The starting design is a nanobody that sits against a carrier domain-containing protein from Vibrio caribbeanicus.

Target sequence: MNSVIDLAEYICKFIIYIRPEYSSITEVPLNDTLDDLGIESMDIVELQVCLLDEHHFDLSDYAHENIFNKTILELSELIFDDICQAA

Starting nanobody: QVQLVESGGGLVQPGGSLRLSCAASGFTFSNYNMNWYRQVPGQGLEWVTSISADGRLRYADSVKGRFTVSRDNPKSTVSLQMNSLKPEDTGVYYCMALSLYGDFEEHWGQGTQVTVSS

Computed backbone of the complex, before any changes:
């Protein structure tokens, strides 16, 4: 991950993985919150696994944040510096 | 070396049936969610159905009750049984493999044409 935008695209691909009704990144509504997108706690567990396994970043460090009321870009901005340090 | 090859498309009358197949090679098939999309004339790419690595099935509302997706992991194939076909089902059908890993790695087939016409 080299930018906040790269991370936002990564999260959009995760959204497509959960919701294949979105056929491309450009169809993912960037102004919707994770709650608006219907993302549930079980879905976040899958995101935690791939971030930890492949990017060495533990999303559970943000357990005190309500990430479900954030947009994809807001979440990306929140965690970007820590993902870059974990790499 | 990754390859997805769709087959089974053709011309069929309304109310007819077709069975599409997608043969996969070059990756660990059982670890991927498998998806069918279609390109309908005058519309964009439309999701049709998915079968997850653990066997969970999902269908677009427009095909529920008419289409059935299945996978055969030992043969590295996914199949789409299409019944009660309508002219609106006409399009190029693409098989797509999607991984949780490799930054959500995806592989696409070349597509197979389905034409439903009286």
């Amino acid at each position: 991950m080299n930018s906040v935008i790269d991370l936002a695209e990564y999260i959009c691909k995760f959204i497509i993985y959960i919701r294949p009704e979105y056929s491309s990144i450009t169809e993912v509504p960037l102004n919707d919150t994770l709650d608006d997108l219907g993302i549930e706690s079980m879905d976040i567990v899958e995101l935690q696994v791939c971030l930890l396994d492949e990017h060495h970043f533990d999303l559970s460090d943000y357990a005190h944040e309500n990430i479900f009321n954030k947009t994809i870009l807001e979440l990306s901005e929140l965690i970007f510096d820590d993902i870059c340090q974990a790499a | 070396q990754v390859q997805l090859v769709e087959s089974g498309g053709g011309l069929v009358q309304p109310g007819g049936s077709l069975r599409l197949s997608c043969a996969a090679s070059g990756f660990t098939f059982s670890n991927y969610n498998m998806n069918w999309y279609r390109q309908v004339p005058g519309q964009g790419l439309e999701w049709v159905t998915s079968i997850s690595a653990d066997g969970r099935l999902r269908y677009a509302d427009s095909v529920k009750g008419r289409f059935t997706v299945s996978r055969d992991n030992p043969k590295s194939t996914v199949s789409l049984q299409m019944n009660s076909l309508k002219p609106e089902d006409t399009g190029v059908y693409y098989c797509m493999a999607l991984s949780l890993y490799g930054d959500f790695e995806e592989h696409w087939g070349q597509g197979t044409q389905v034409t439903v016409s009286s």

Numbering runs sequentially along each chain, without an antibody scheme. A "position" is always the binder's, and names such as Y17 are the target's unless marked otherwise.

CDR3 lies across a helical surface formed by Y10, K13, F14, Y17, C50, D53 and E54. The framework and CDR2 meet the target loop carrying P20, E21 and S23. Every structure and effect here is a prediction, and none rests on a binding measurement. Each variant is compared with its parent sequence, the leading design at that point.

## Variant 1

Q: Position 58 pairs with E21, while 98, 99 and 100 touch Y17. What follows from R to T at position 58, L to F at 98, S to K at 99 and L to P at 100?

A: Predicted affinity decreases sharply, and no reliable pose emerges. Threonine cannot keep the salt bridge, and proline may distort CDR3.

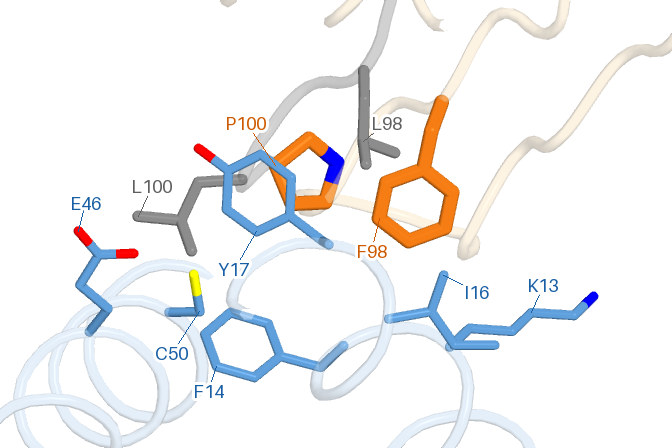
Changes at 98 and 100 near Y17 and C50, with old side chains gray, new ones orange and target residues blue. Here and below, any dashes link polar atoms that lie close in one sampled model; the text follows the consensus of the predictions, so the two can differ.

## Variant 2

Q: Positions 98 and 100 touch Y17, 101 hydrogen-bonds to D53, and 104 spans Y10, K13, F14, Y17 and C50. What about L to M at position 98, L to I at 100, Y to E at 101 and F to V at 104?

A: This is predicted to be harmful. Methionine adds K13 and I16, but isoleucine loses C50 and valine keeps only K13 and F14. Glutamate disengages, perhaps repelled by D53 and E54.

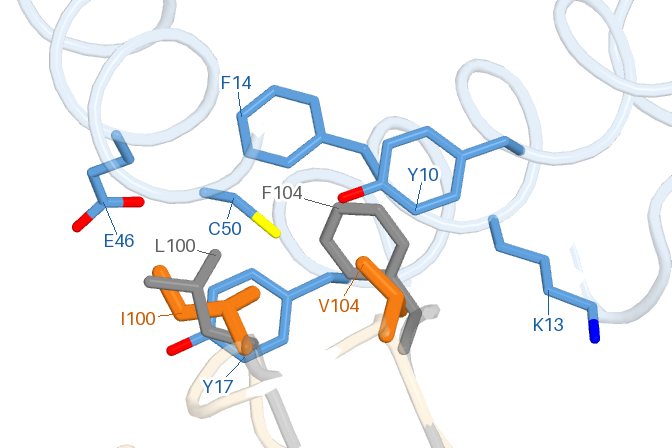
Changes at 100 and 104 near F14, Y17 and C50.

## Variant 3

Q: Positions 33, 98 and 100 contact Y17, with 100 also reaching C50; 54 is free. How do N to A at position 33, D to N at 54, L to I at 98 and L to Y at 100 fare?

A: Predicted affinity increases, and this becomes the parent sequence. Those contacts persist and the binder's R56 gains a salt bridge to D43, although CDR3 loses some contact with E54. Removing a negative charge near acidic E46 may help, but no change is isolated.

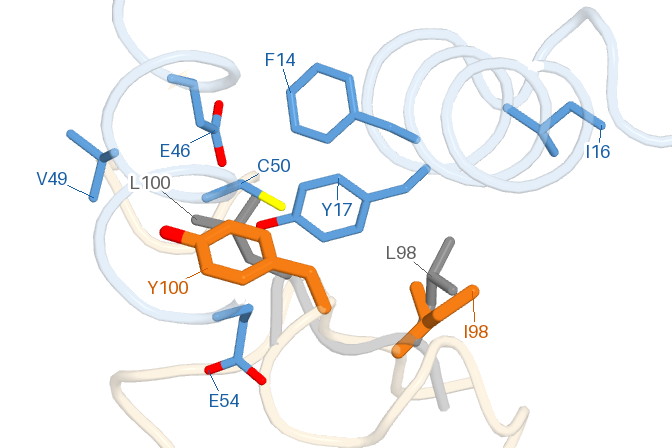
Changes at 98 and 100 near Y17 and C50.

## Variant 4

Q: Position 32 is free, 54 grazes E46, 100 meets Y17 and C50, and 101 bonds to D53. What about Y to F at position 32, N to T at 54, Y to F at 100 and Y to P at 101?

A: The set is predicted to be very harmful. The pose shifts, proline loses D53, and the ring at 100 takes over Y10 and F14 from position 104, apparently displacing an existing anchor.

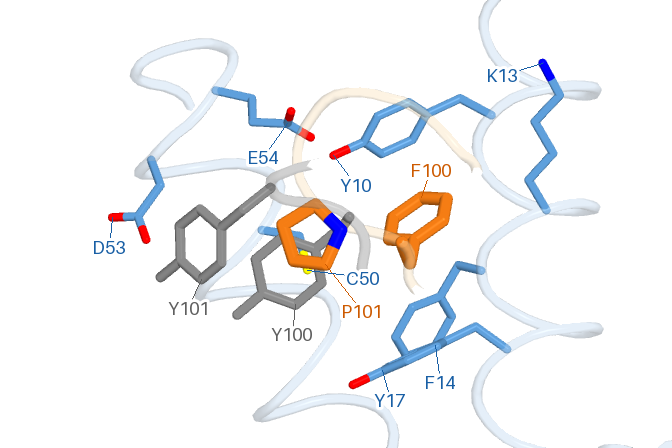
Changes at 100 and 101 near Y10, F14 and D53.

## Variant 5

Q: Position 33 touches Y17, 50 brushes P20, 101 bonds to D53, and 104 covers Y10 and F14. What comes of A to Y at position 33, S to D at 50, Y to F at 101 and F to Y at 104?

A: Predicted affinity decreases greatly, leaving the placement uncertain. Phenylalanine lacks a hydroxyl for D53, and aspartate may suit nonpolar P20 poorly.

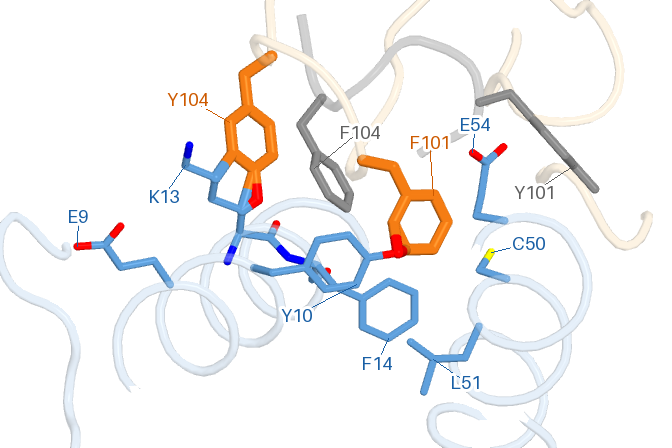
Changes at 101 and 104 near Y10, F14 and E54.

## Variant 6

Q: Position 35 grazes P20, 58 pairs with E21, and 100 and 104 flank Y17. What happens with N to H at position 35, R to T at 58, Y to W at 100 and F to H at 104?

A: These changes are predicted to be strongly harmful, with no dependable pose. Losing arginine's charge and making 104 more polar are plausible causes.

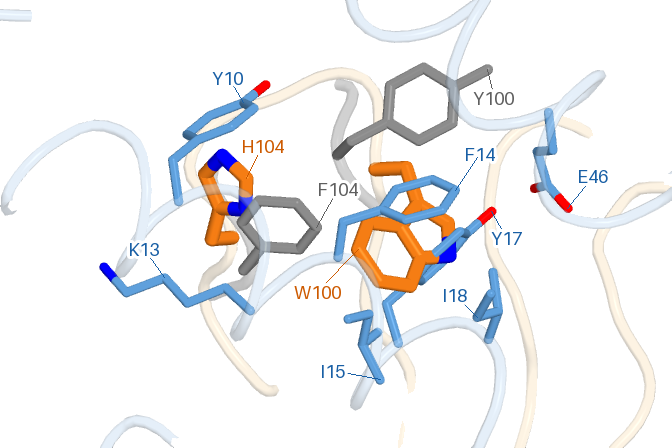
Changes at 100 and 104 near F14 and Y17, overlaid on the parent's pose.

## Variant 7

Q: Position 54 borders E46, 58 pairs with E21, and 100 and 104 touch Y17. What about N to E at position 54, R to S at 58, Y to S at 100 and F to E at 104?

A: Predicted affinity decreases steeply, and the docking is unresolved. Two rings disappear while negative charge is added against an already acidic target, both probably costly.

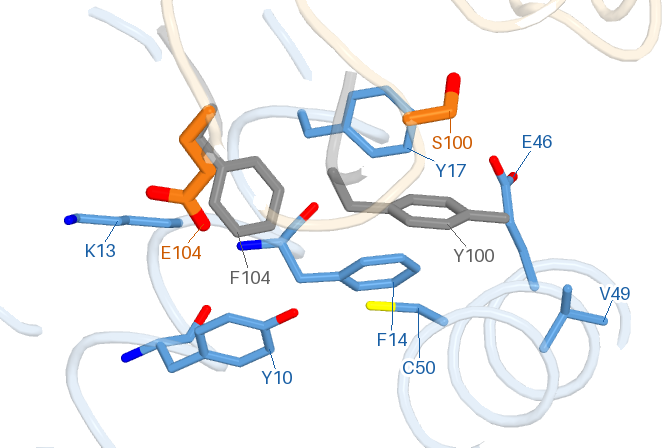
Changes at 100 and 104 near F14 and Y17, overlaid on the parent's pose.

## Variant 8

Q: Positions 33 and 100 contact Y17, 54 grazes E46, and 101 bonds to D53. How do A to K at position 33, N to D at 54, Y to F at 100 and Y to R at 101 fare?

A: Together they are predicted to be harmful. Yet lysine bonds to Y17's backbone, arginine pairs with D53 and E54, and position 103 pairs with K13. These contacts do not explain the loss.

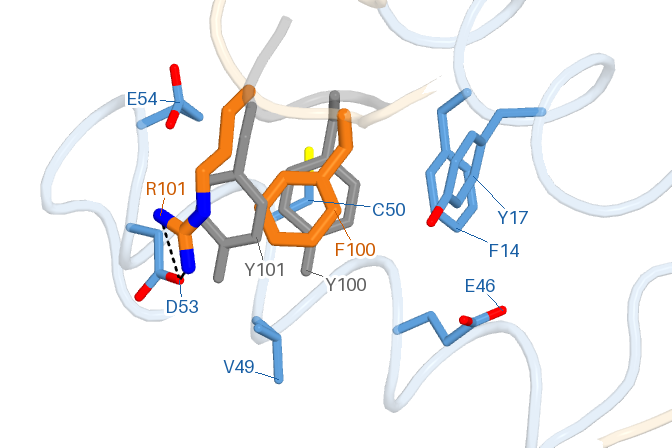
Changes at 100 and 101 near Y17, D53 and E54.

## Variant 9

Q: Position 58 pairs with E21, and 98, 100 and 104 surround Y17. What follows from R to L at position 58, I to L at 98, Y to L at 100 and F to W at 104?

A: A large decrease in predicted affinity comes with an uncertain pose. The starting design accommodates both CDR3 leucines, so suspicion falls more on the missing arginine or bulky tryptophan.

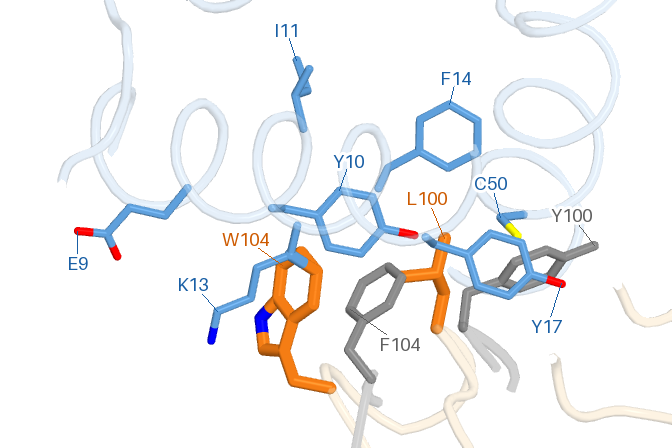
Changes at 100 and 104 near Y10, F14 and Y17.

## Variant 10

Q: Position 31 is free, 99 brushes Y17, 100 meets Y17 and C50, and 101 bonds to D53. What about N to S at position 31, S to T at 99, Y to F at 100 and Y to R at 101?

A: The combination is predicted to be very harmful. Phenylalanine again takes Y10 and F14 from position 104, and arginine lies against C50 without a salt bridge. A rearranged CDR3 may be responsible.

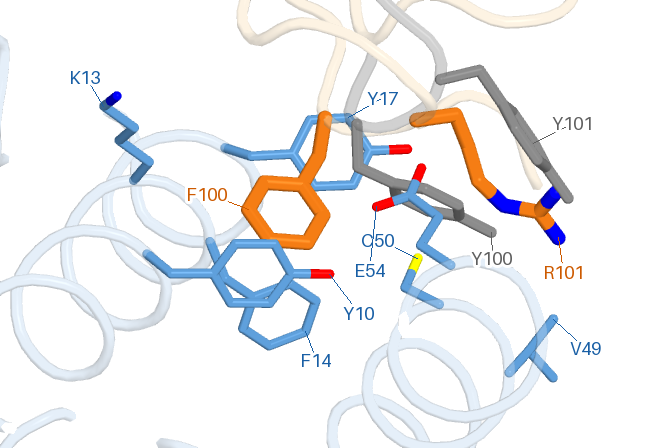
Changes at 100 and 101 near Y10, F14 and C50.

## Variant 11

Q: Position 54 grazes E46, while 98, 99 and 100 touch Y17. What comes of N to L at position 54, I to G at 98, S to H at 99 and Y to H at 100?

A: Predicted affinity decreases markedly, with no trustworthy placement. Glycine removes a side chain from Y17 and may loosen the loop.

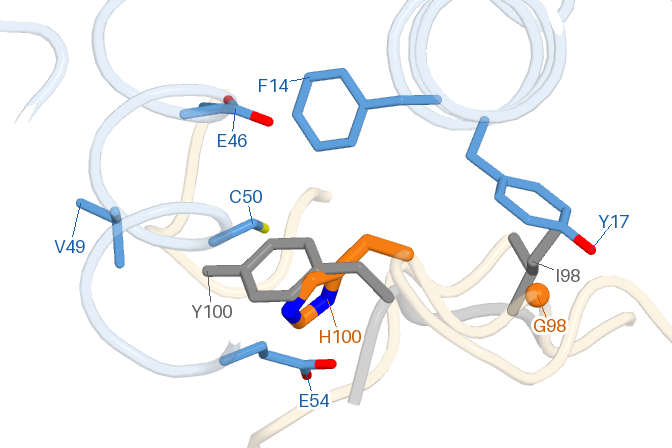
Changes at 98 and 100 near Y17 and C50.

## Variant 12

Q: Position 50 brushes P20, 99 grazes Y17, 101 bonds to D53, and 102 is free. What happens with S to V at position 50, S to T at 99, Y to R at 101 and G to D at 102?

A: This is predicted to be helpful and becomes the parent sequence. Valine rests against P20, arginine forms a salt bridge with D53, and the binder's Y100 now hydrogen-bonds to D53 and touches E54. Variants 8 and 10 had this arginine without that hydroxyl, so the two may work together, though other changes differ too.

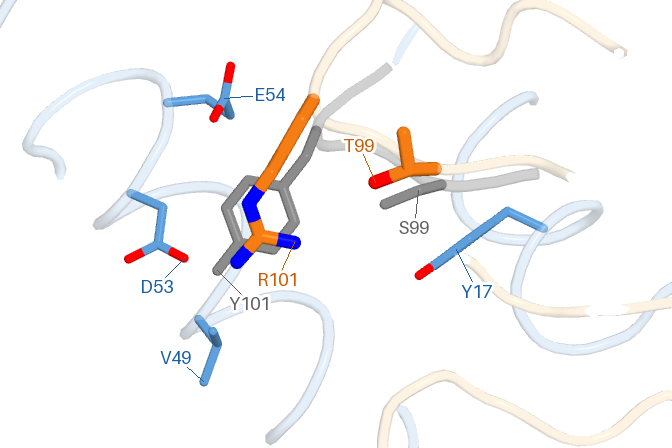
Changes at 99 and 101 near Y17, D53 and E54.

## Variant 13

Q: Positions 33, 99 and 100 touch Y17, and 100 and 101 engage D53. What about A to R at position 33, T to L at 99, Y to S at 100 and R to N at 101?

A: Predicted affinity decreases substantially. The new arginine pairs with E46, but the binder's R56 loses that partner. Serine and asparagine both miss D53, probably being too short.

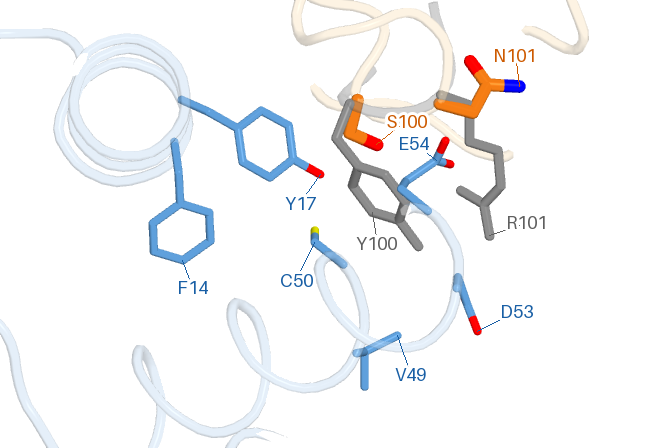
Changes at 100 and 101 near Y17, D53 and E54.

## Variant 14

Q: Position 58 pairs with E21, 99 grazes Y17, 103 pairs with K13, and 104 covers F14. How do R to H at position 58, T to V at 99, D to N at 103 and F to W at 104 fare?

A: They are predicted to be severely harmful, and the pose is doubtful. Removing the charges behind two salt bridges likely contributes.

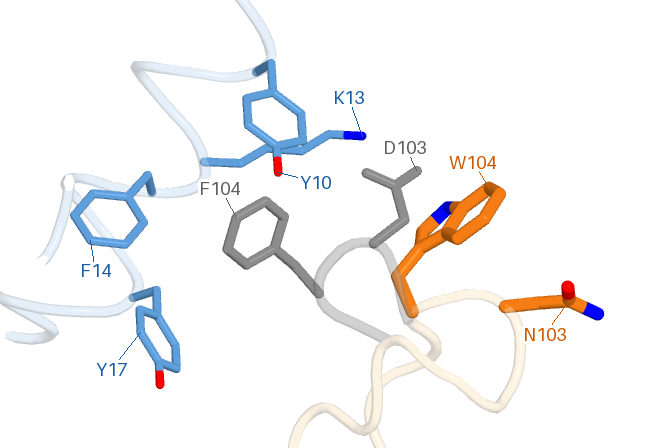
Changes at 103 and 104 near K13 and F14, overlaid on the parent's pose.

## Variant 15

Q: Position 35 brushes P20, 98 and 99 touch Y17, and 100 spans Y17, C50, D53 and E54. What about N to D at position 35, I to V at 98, T to F at 99 and Y to T at 100?

A: Predicted affinity decreases heavily. Valine retains Y17, but phenylalanine finds no lasting partner and position 104 loses Y17. Threonine keeps only Y17, seemingly lacking tyrosine's reach.

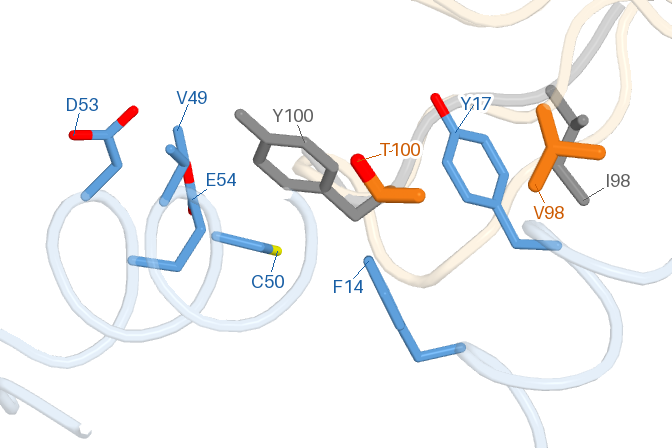
Changes at 98 and 100 near Y17, C50 and D53.

## Variant 16

Q: Position 56 pairs with D43 and E46, while 99, 100 and 104 touch Y17. What follows from R to K at position 56, T to M at 99, Y to M at 100 and F to L at 104?

A: The result is predicted to be very harmful, without a settled pose. Preserving charge and hydrophobicity appears insufficient, so side-chain shape may matter.

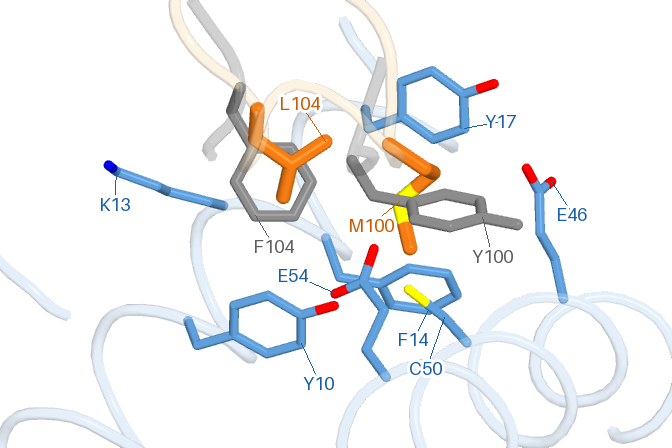
Changes at 100 and 104 near F14, Y17 and C50.

## Variant 17

Q: Position 31 is free, 98 touches Y17, 100 bonds to D53, and 103 pairs with K13. What about N to S at position 31, I to L at 98, Y to L at 100 and D to S at 103?

A: Predicted affinity decreases sharply, and the docking becomes unreliable. Losing the polar links to both D53 and K13 could explain this.

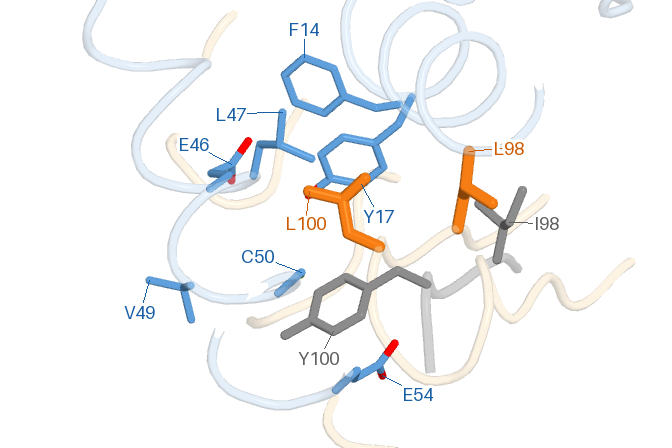
Changes at 98 and 100 near Y17 and C50.

## Variant 18

Q: Position 58 pairs with E21, 100 and 101 engage D53, and 104 covers F14. What comes of R to G at position 58, Y to D at 100, R to K at 101 and F to H at 104?

A: These are predicted to be highly harmful, and no clear pose remains. The E21 salt bridge cannot form, and aspartate probably repels D53 and E54.

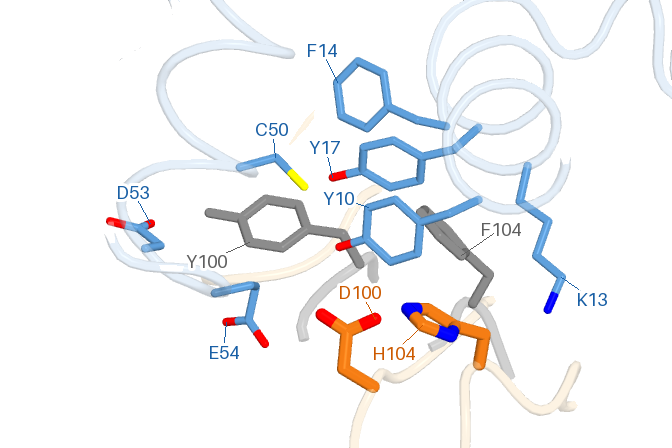
Changes at 100 and 104 near F14, D53 and E54, overlaid on the parent's pose.

## Variant 19

Q: Position 35 brushes P20, 58 pairs with E21, 99 grazes Y17, and 100 bonds to D53. What about N to M at position 35, R to Y at 58, T to I at 99 and Y to L at 100?

A: Predicted affinity decreases greatly, with the placement in doubt. The new residues likely cannot replace the polar links to E21 and D53.

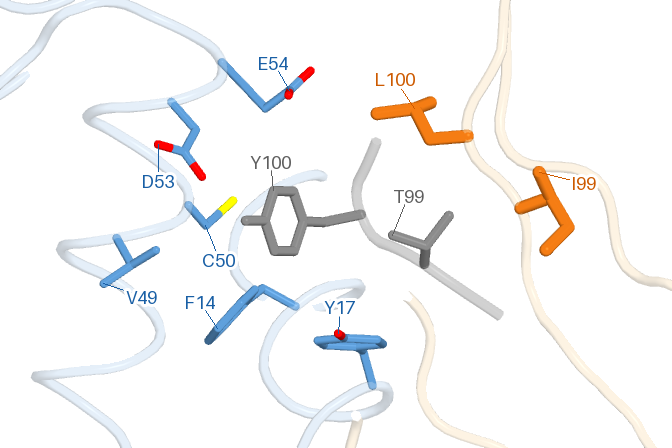
Changes at 99 and 100 near Y17 and D53, overlaid on the parent's pose.

## What the target wants

Variant 12, which also carries the changes of variant 3, is the overall best. It has a confidently modelled interface and far higher predicted affinity than the starting design.

Final sequence: QVQLVESGGGLVQPGGSLRLSCAASGFTFSNYAMNWYRQVPGQGLEWVTVISANGRLRYADSVKGRFTVSRDNPKSTVSLQMNSLKPEDTGVYYCMAITYRDDFEEHWGQGTQVTVSS

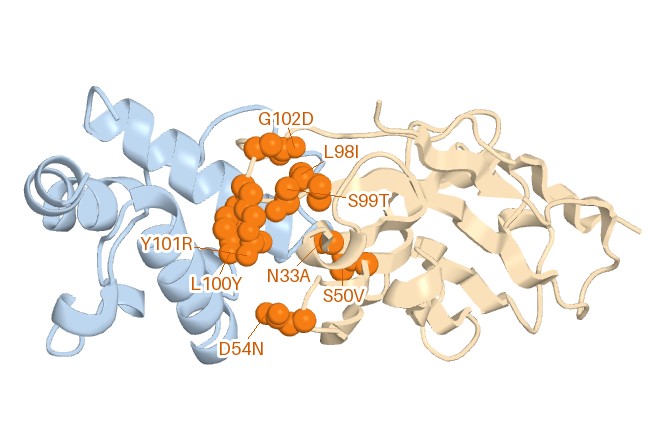
The final complex, target pale blue and binder pale orange, with side chains that differ from the start as orange spheres.

The predictions favor a hydrophobic core around Y17, supplied by the binder's A33, I98, Y100 and F104. Phenylalanine at 104 also covers Y10, K13 and F14, while tyrosine at 100 offers both a ring and a hydrogen bond to D53. Along the target loop, the binder's W47 and V50 cover P20, and its Y37 bonds to S23.

Around this core they favor complementary charges: arginine at 56 for D43 and E46, at 58 for E21 and at 101 for D53, with aspartate at 103 for K13.

They argue against replacing the binder's R58, F104 or Y100, and against placing acids facing D53 and E54. Every variant that gives up one of those three residues fares worse, although each carries other changes, so the individual costs remain inferences.